Editing a nanobody against a bacterial regulator of ribonuclease activity B domain-containing protein

The target is a bacterial regulator of ribonuclease activity B domain-containing protein: MTSTSTFISDQQHKENLELQLSMSPQTLEQLYEYGVSSSQSLKLEYFYYTNEQNKALSLSEPLVSLGYTSEFRQLEDAPGIYLITGWSTPVQATSDKINEWTAYMCSLGFKHDCEFDGWGTNPEQ

The starting nanobody, numbered sequentially rather than by an antibody scheme, is: EVQLVESGGGLVQAGESLRLSCAASGSININGLVGWYRQPPGKQREGVAAIVRDDYEYYAESVKGRFAISKANAKNTVYLQMNSLRPEDTAVYYCKVLIFAKDYWGQGTQVTVSS

Folding the sequences together gives this model.
Amino acid sequence: MTSTSTFISDQQHKENLELQLSMSPQTLEQLYEYGVSSSQSLKLEYFYYTNEQNKALSLSEPLVSLGYTSEFRQLEDAPGIYLITGWSTPVQATSDKINEWTAYMCSLGFKHDCEFDGWGTNPEQ
Amino acid sequence: EVQLVESGGGLVQAGESLRLSCAASGSININGLVGWYRQPPGKQREGVAAIVRDDYEYYAESVKGRFAISKANAKNTVYLQMNSLRPEDTAVYYCKVLIFAKDYWGQGTQVTVSS
Repeated sequence: MTSTSTFISDQQHKENLELQLSMSPQTLEQLYEYGVSSSQSLKLEYFYYTNEQNKALSLSEPLVSLGYTSEFRQLEDAPGIYLITGWSTPVQATSDKINEWTAYMCSLGFKHDCEFDGWGTNPEQ
Repeated sequence: EVQLVESGGGLVQAGESLRLSCAASGSININGLVGWYRQPPGKQREGVAAIVRDDYEYYAESVKGRFAISKANAKNTVYLQMNSLRPEDTAVYYCKVLIFAKDYWGQGTQVTVSS
């Protein structure tokens, strides 16, 4: 029997959190240029990676409990790597709310050894 | 609006090295899975190497030990170092990026290895 190795270390999590918090305001700015207003709330499409199916299943449980959709698949190009994706409940399109959500998603993923890889949305939802 | 531009291809002799680059442009940074594929003349496109986050690397058996994939996230660029090239490595090389569950492909760069 094999135990799986850790996918995201403390240091990798800290580096990713810093990166994601720097990127989320840039993504939001692009949405504003497209016509999204800060008074809108949008469902956000989230993305995670991990290295074991059971970790993806483990992360999916709290995501579904939040009312999010959640699904995952193994990547053909990287056997043993799983992509977890779905849609959040609406998040207000302000820098503060998006960064709060981003940090929450990073921490939630880390608790389940899954790395948050960012988000997108459909601005015309 | 993500565009992928491969560069670094060319004509080399067997045993030499080339380094391919794939630069991503657009409004979002590359994060996640990046891969290199190749299409030899008259054959189907095949996977060569892939990397997820900087530390999960995958290689086709035919290139293990000779090719190395890497990313420079600050430059939004992925590389393929190809050493000990052989004539059978001749192909058009494509990079692919998985961004938010979508695959994006470059236009390709030709690598020709003469004996």

All structures here are computed models, and the binding outcomes are predictions drawn from them, not measurements.

The first variant, Gly32Pro in CDR1, is predicted to be tolerated, with no real gain. The glycine only grazes target Tyr49 and Asp117, and proline keeps the light touch on Tyr49, while binder Val52 loses target Ile81. The parent sequence stays as it is.

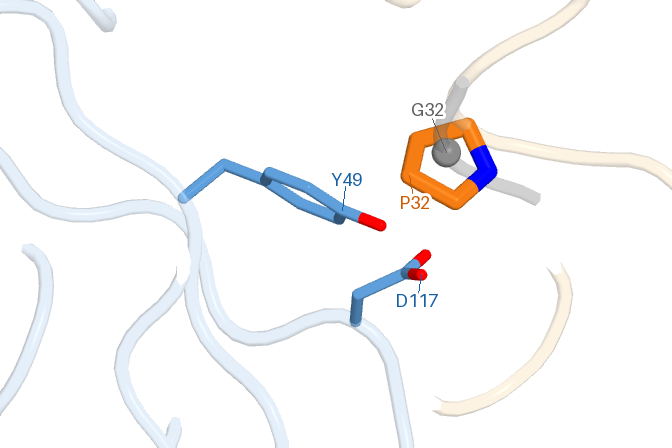
Gly32Pro near target Tyr49 and Asp117, with the old side chain gray, the new one orange and target residues blue. Throughout, dashed lines are the polar contacts of just the one model drawn; the text follows the consensus of the predictions, so the two can differ.

Gly32Ser with Tyr56Arg is computed to be strongly unfavorable. In CDR2, Tyr56 lies against target Phe7, Asn51 and Ile81 and hydrogen bonds to Asn51. The variant has no reliable pose, but a flexible, charged arginine may be a poor substitute for that ring.

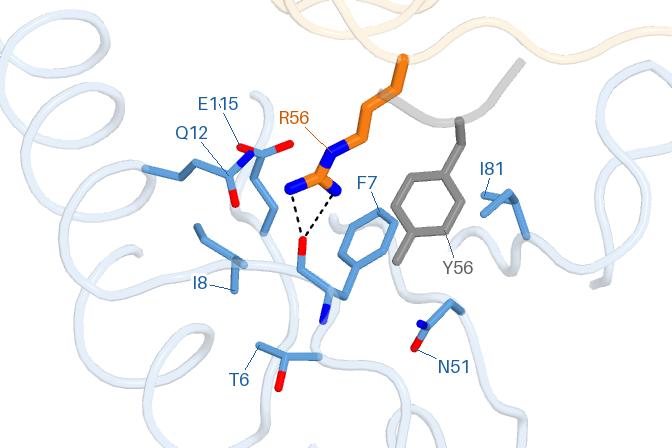
Tyr56Arg with target Phe7, Asn51, Ile81 and Glu115.

Tyr56Ile and Tyr58Gly together are predicted to be severely damaging. Tyr58, also in CDR2, covers target Ala78, Pro79 and Ile81 and hydrogen bonds to the Pro79 backbone. No dependable complex emerges, plausibly because both rings around Ile81 go, along with their hydroxyls.

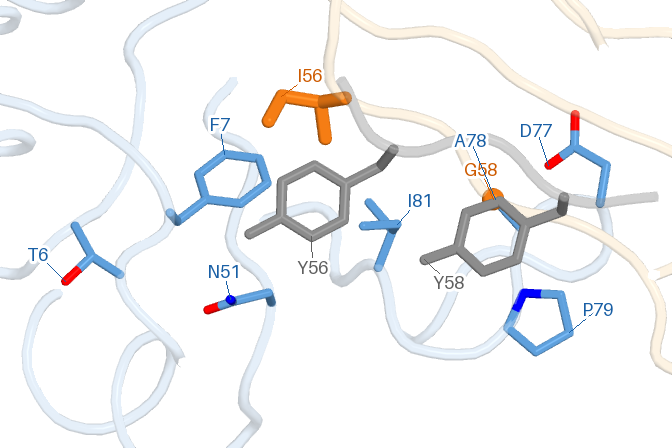
Tyr56Ile and Tyr58Gly with target Phe7, Asn51, Pro79 and Ile81.

Ser27Gly, in CDR1, is computed to be unfavorable. The serine has no lasting contact with the target and the variant's placement is uncertain, so contacts do not explain this one.

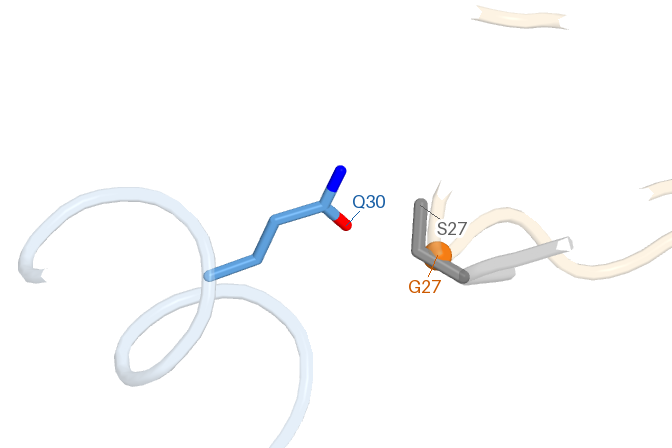
Ser27Gly near target Gln30.

In CDR3, Lys96His with Phe100Tyr is predicted to be damaging. Lys96 forms a salt bridge with target Asp77, and Phe100 rests on target Phe47 and Gly118. The new pose is unresolved; a shorter, mostly neutral histidine could forfeit the bridge, or the added hydroxyl could fit badly.

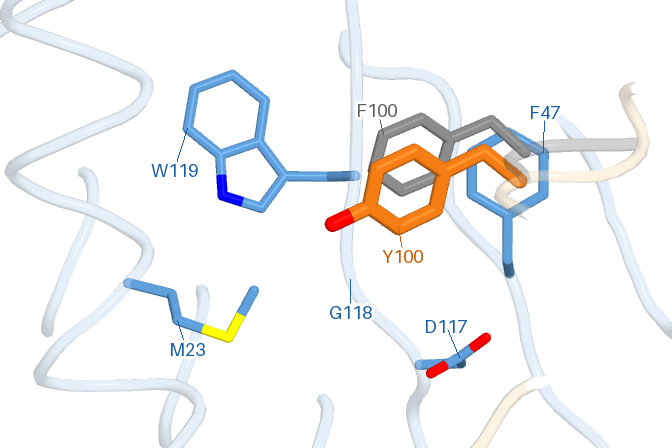
Phe100Tyr with target Phe47, Gly118 and Trp119.

Pairing Tyr56Asn with Lys96Arg is computed to be unfavorable. Arginine keeps the charge that faces target Asp77, whereas asparagine has little of the ring's surface to offer Phe7 and Ile81. I suspect position 56, though the pose is unreliable and neither edit is isolated.

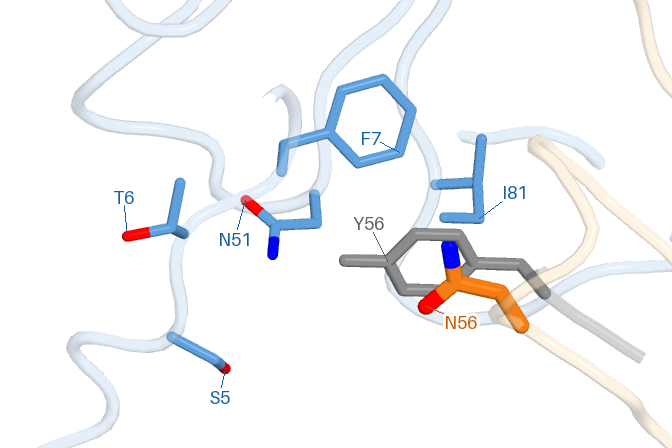
Tyr56Asn with target Phe7, Asn51 and Ile81.

For Leu33Lys with Arg53Tyr, the predicted effect is highly damaging. Leu33 in CDR1 sits against target Leu75 and Asp77. Arg53 in CDR2 lies along target Phe7, hydrogen bonds to its backbone and pairs with Glu115. The variant finds no settled pose, perhaps because it puts a charge beside Leu75 while removing the one that answers Glu115.

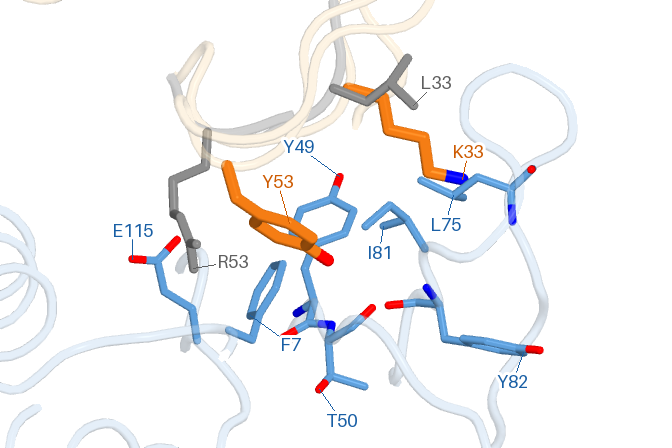
Leu33Lys and Arg53Tyr, laid onto the earlier design's pose, with target Phe7, Leu75 and Glu115.

Val52Trp plus Tyr56Asn is computed to be unfavorable. In the parent sequence both positions meet target Ile81. With no trustworthy model of the variant, I can only infer that a bulky tryptophan at 52 does not make up for the missing tyrosine.

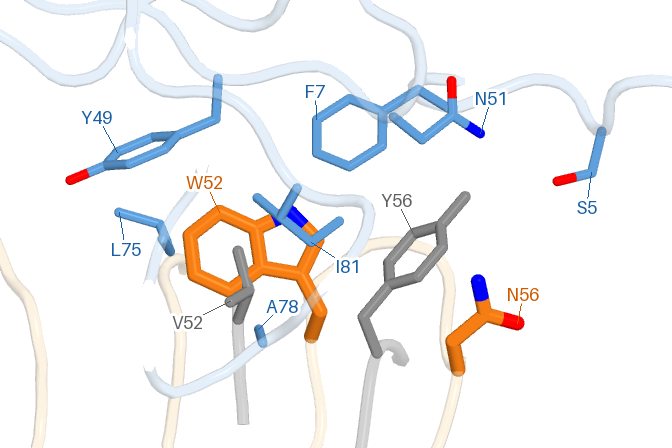
Val52Trp and Tyr56Asn with target Phe7, Asn51 and Ile81.

Asn31Lys with Tyr58His is predicted to be tolerated, leaving things about level. In CDR1, lysine settles against target Leu19, which the asparagine only brushed, and binder Arg53 gains a hydrogen bond to target Gln12. Histidine keeps Pro79 but gives up Ala78, Ile81 and the backbone hydrogen bond. Gains and losses may cancel, and neither edit is kept.

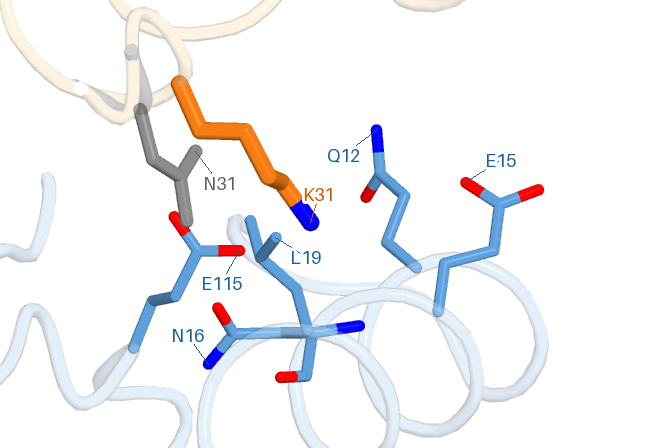
Asn31Lys, with the old binder laid onto the new pose, near target Asn16 and Leu19.

The combination of Ser27Asp and Leu33Glu is computed to be unfavorable. Ser27 has no steady partner, but Leu33 touches target Leu75 and Asp77. Although the variant cannot be placed with confidence, a carboxylate there would probably suit neither the hydrophobic leucine nor the like-charged aspartate.

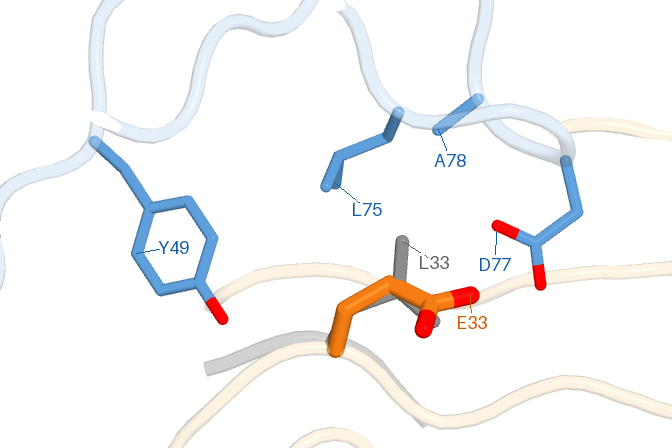
Leu33Glu with target Tyr49, Leu75 and Asp77.

Phe100Leu is predicted to be strongly advantageous. Leucine meets the same target strand residues as the phenylalanine, Phe47 and Gly118. Elsewhere, binder Arg53 gains a hydrogen bond to target Gln12, and binder Asn29 loses target Met23. These shifts hardly explain so large a gain, but a smaller, branched side chain may seat better than a flat ring. This variant becomes the parent sequence.

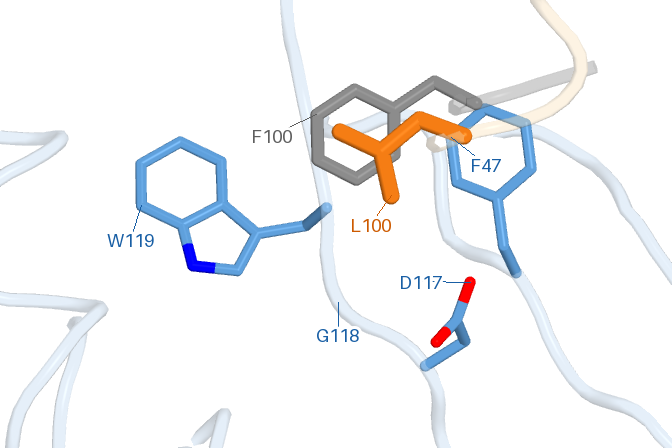
Phe100Leu with target Phe47, Gly118 and Trp119.

Leu100Trp is computed to be strongly unfavorable. The leucine's fit against target Phe47 and Gly118 gives way to an uncertain pose. Taken with the phenylalanine and tyrosine results, this suggests limited room for a ring here.

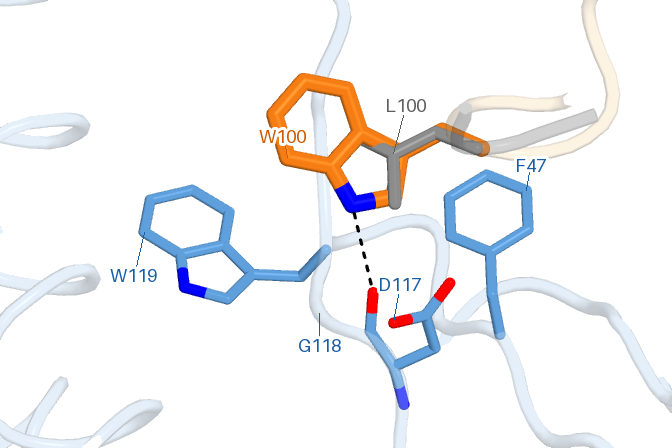
Leu100Trp with target Phe47, Gly118 and Trp119.

Ile28Val with Ala101Gly is predicted to be advantageous. Position 28 in CDR1 makes no steady contact before or after. In CDR3, Ala101 leans on target Phe47, whereas glycine only skims Phe47, Arg73 and Leu83, and binder Asn29 regains target Met23. Trimming the side chains may let the loops settle, though neither edit can be credited alone. Both join the parent sequence.

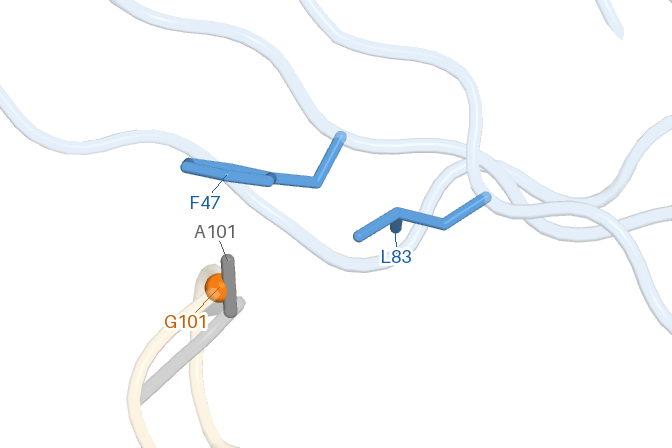
Ala101Gly with target Phe47 and Leu83.

Gly32Lys and Tyr58Lys together are predicted to be severely damaging. Lys32 hydrogen bonds to target Asn16 and forms salt bridges with Glu115 and Asp117, and binder Val52 picks up target Phe7. But Lys58 keeps only a faint touch on Pro79, and the binder's Asn29, Phe-facing Arg53 and Leu33 lose their links to target Met23, Gln12 and Asp77, respectively. The new charge pairs apparently cannot pay for the lost ring and disturbed fit.

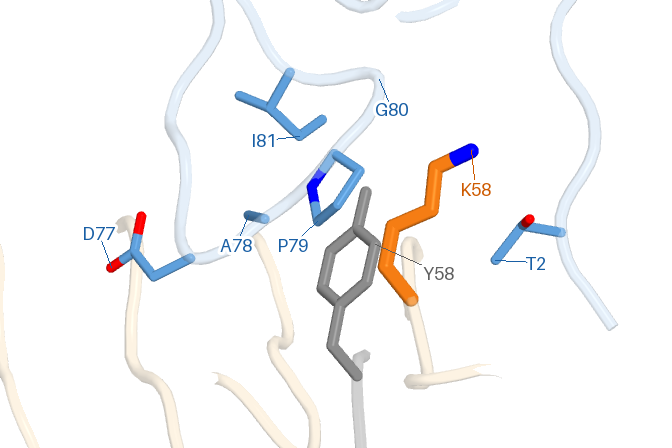
Tyr58Lys with target Ala78, Pro79 and Ile81.

The CDR1 pair Leu33Phe and Val34Ala is computed to be favorable. Phenylalanine covers target Leu75, Asp77 and Ala78, as the leucine does by this stage, while binder Leu98 lets go of Leu75. Position 34 has no steady target contact either way. The broader ring may fill this loop surface better, but the alanine could also contribute. Both edits are carried forward.

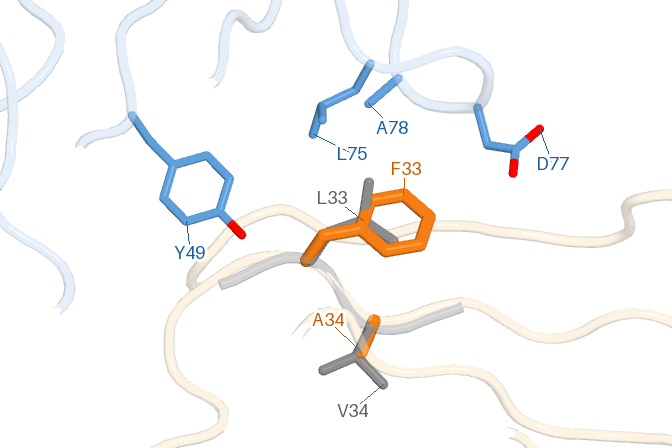
Leu33Phe and Val34Ala with target Leu75, Asp77 and Ala78.

With Asn29Arg and Arg53Glu, the computed result is highly unfavorable. Asn29 normally rests on Met23 in a target helix, and Arg53 ties together target Phe7 and Glu115. No credible pose remains. Reversing the charge opposite Glu115 is a likely cause, although position 29 may share the blame.

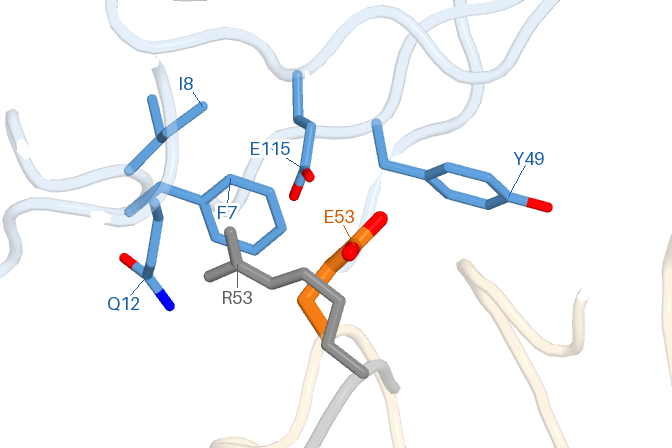
Arg53Glu with target Phe7, Gln12 and Glu115.

Gly32Lys with Tyr56Leu is predicted to be strongly damaging. Lys32 again hydrogen bonds to target Asn16 and pairs with Asp117, also lying against Tyr49 and Glu115, and binder Leu98 recovers target Leu75. Leu56 keeps Phe7 but loses Ile81 and Asn51, hydrogen bond included. The missing tyrosine may be responsible, or the lysine may cost more than its contacts return.

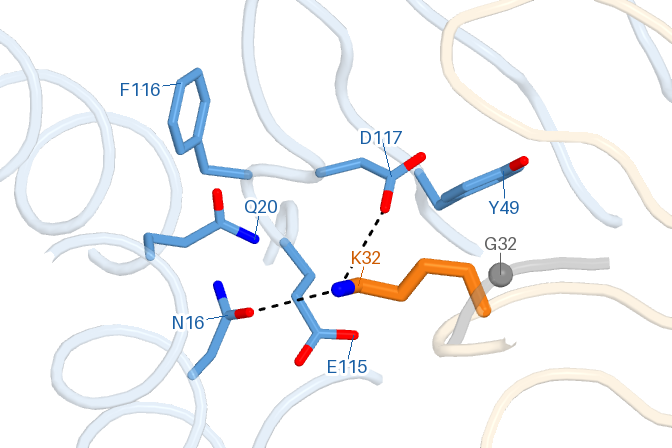
Gly32Lys with target Asn16, Tyr49, Glu115 and Asp117.

The best design overall carries Ile28Val, Leu33Phe, Val34Ala, Phe100Leu and Ala101Gly, and is predicted to be far more favorable than the start, with a confidently modeled interface: EVQLVESGGGLVQAGESLRLSCAASGSVNINGFAGWYRQPPGKQREGVAAIVRDDYEYYAESVKGRFAISKANAKNTVYLQMNSLRPEDTAVYYCKVLILGKDYWGQGTQVTVSS

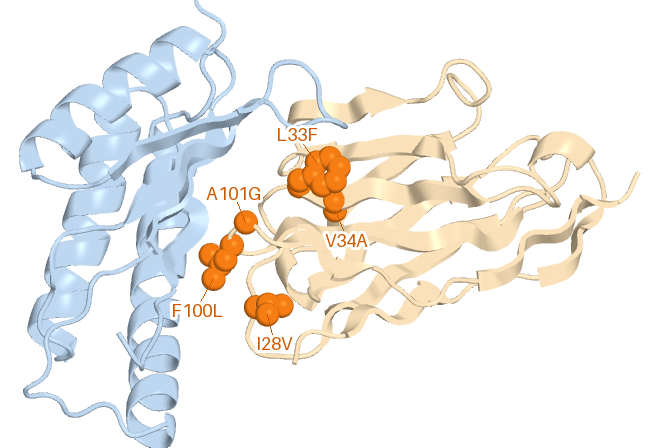
The final complex, with the target pale blue, the binder pale orange and side chains that differ from the start as orange spheres.

For this target, the predictions favor a compact hydrophobic side chain at binder position 100, where leucine finally meets target Phe47, Gly118 and Trp119, and a nonpolar one at 33 against target Leu75, Asp77 and Ala78. Phe33 with Ala34, and Val28 with Gly101, are supported only as pairs. In CDR2 they favor keeping Tyr56 over target Phe7, Asn51 and Ile81, and a ring at 58 on target Pro79. Positive charges belong at binder Arg53 and Lys96, opposite target Glu115 and Asp77. The modeled interface also retains binder Asn29 on Met23, framework Tyr37 on Asp77, Val52 on Ile81, Asp55 on Gln12 and Leu98 on Tyr49.

The clearest things to avoid are tryptophan at binder position 100 and glycine at 27, each unfavorable on its own in the predictions. Charge at 33, lysine at 32 and replacement of Arg53, Tyr56 or Lys96 also look unwise, though each appears only alongside another edit. Added salt bridges are no guarantee of a better predicted fit when the aromatic contacts are given up.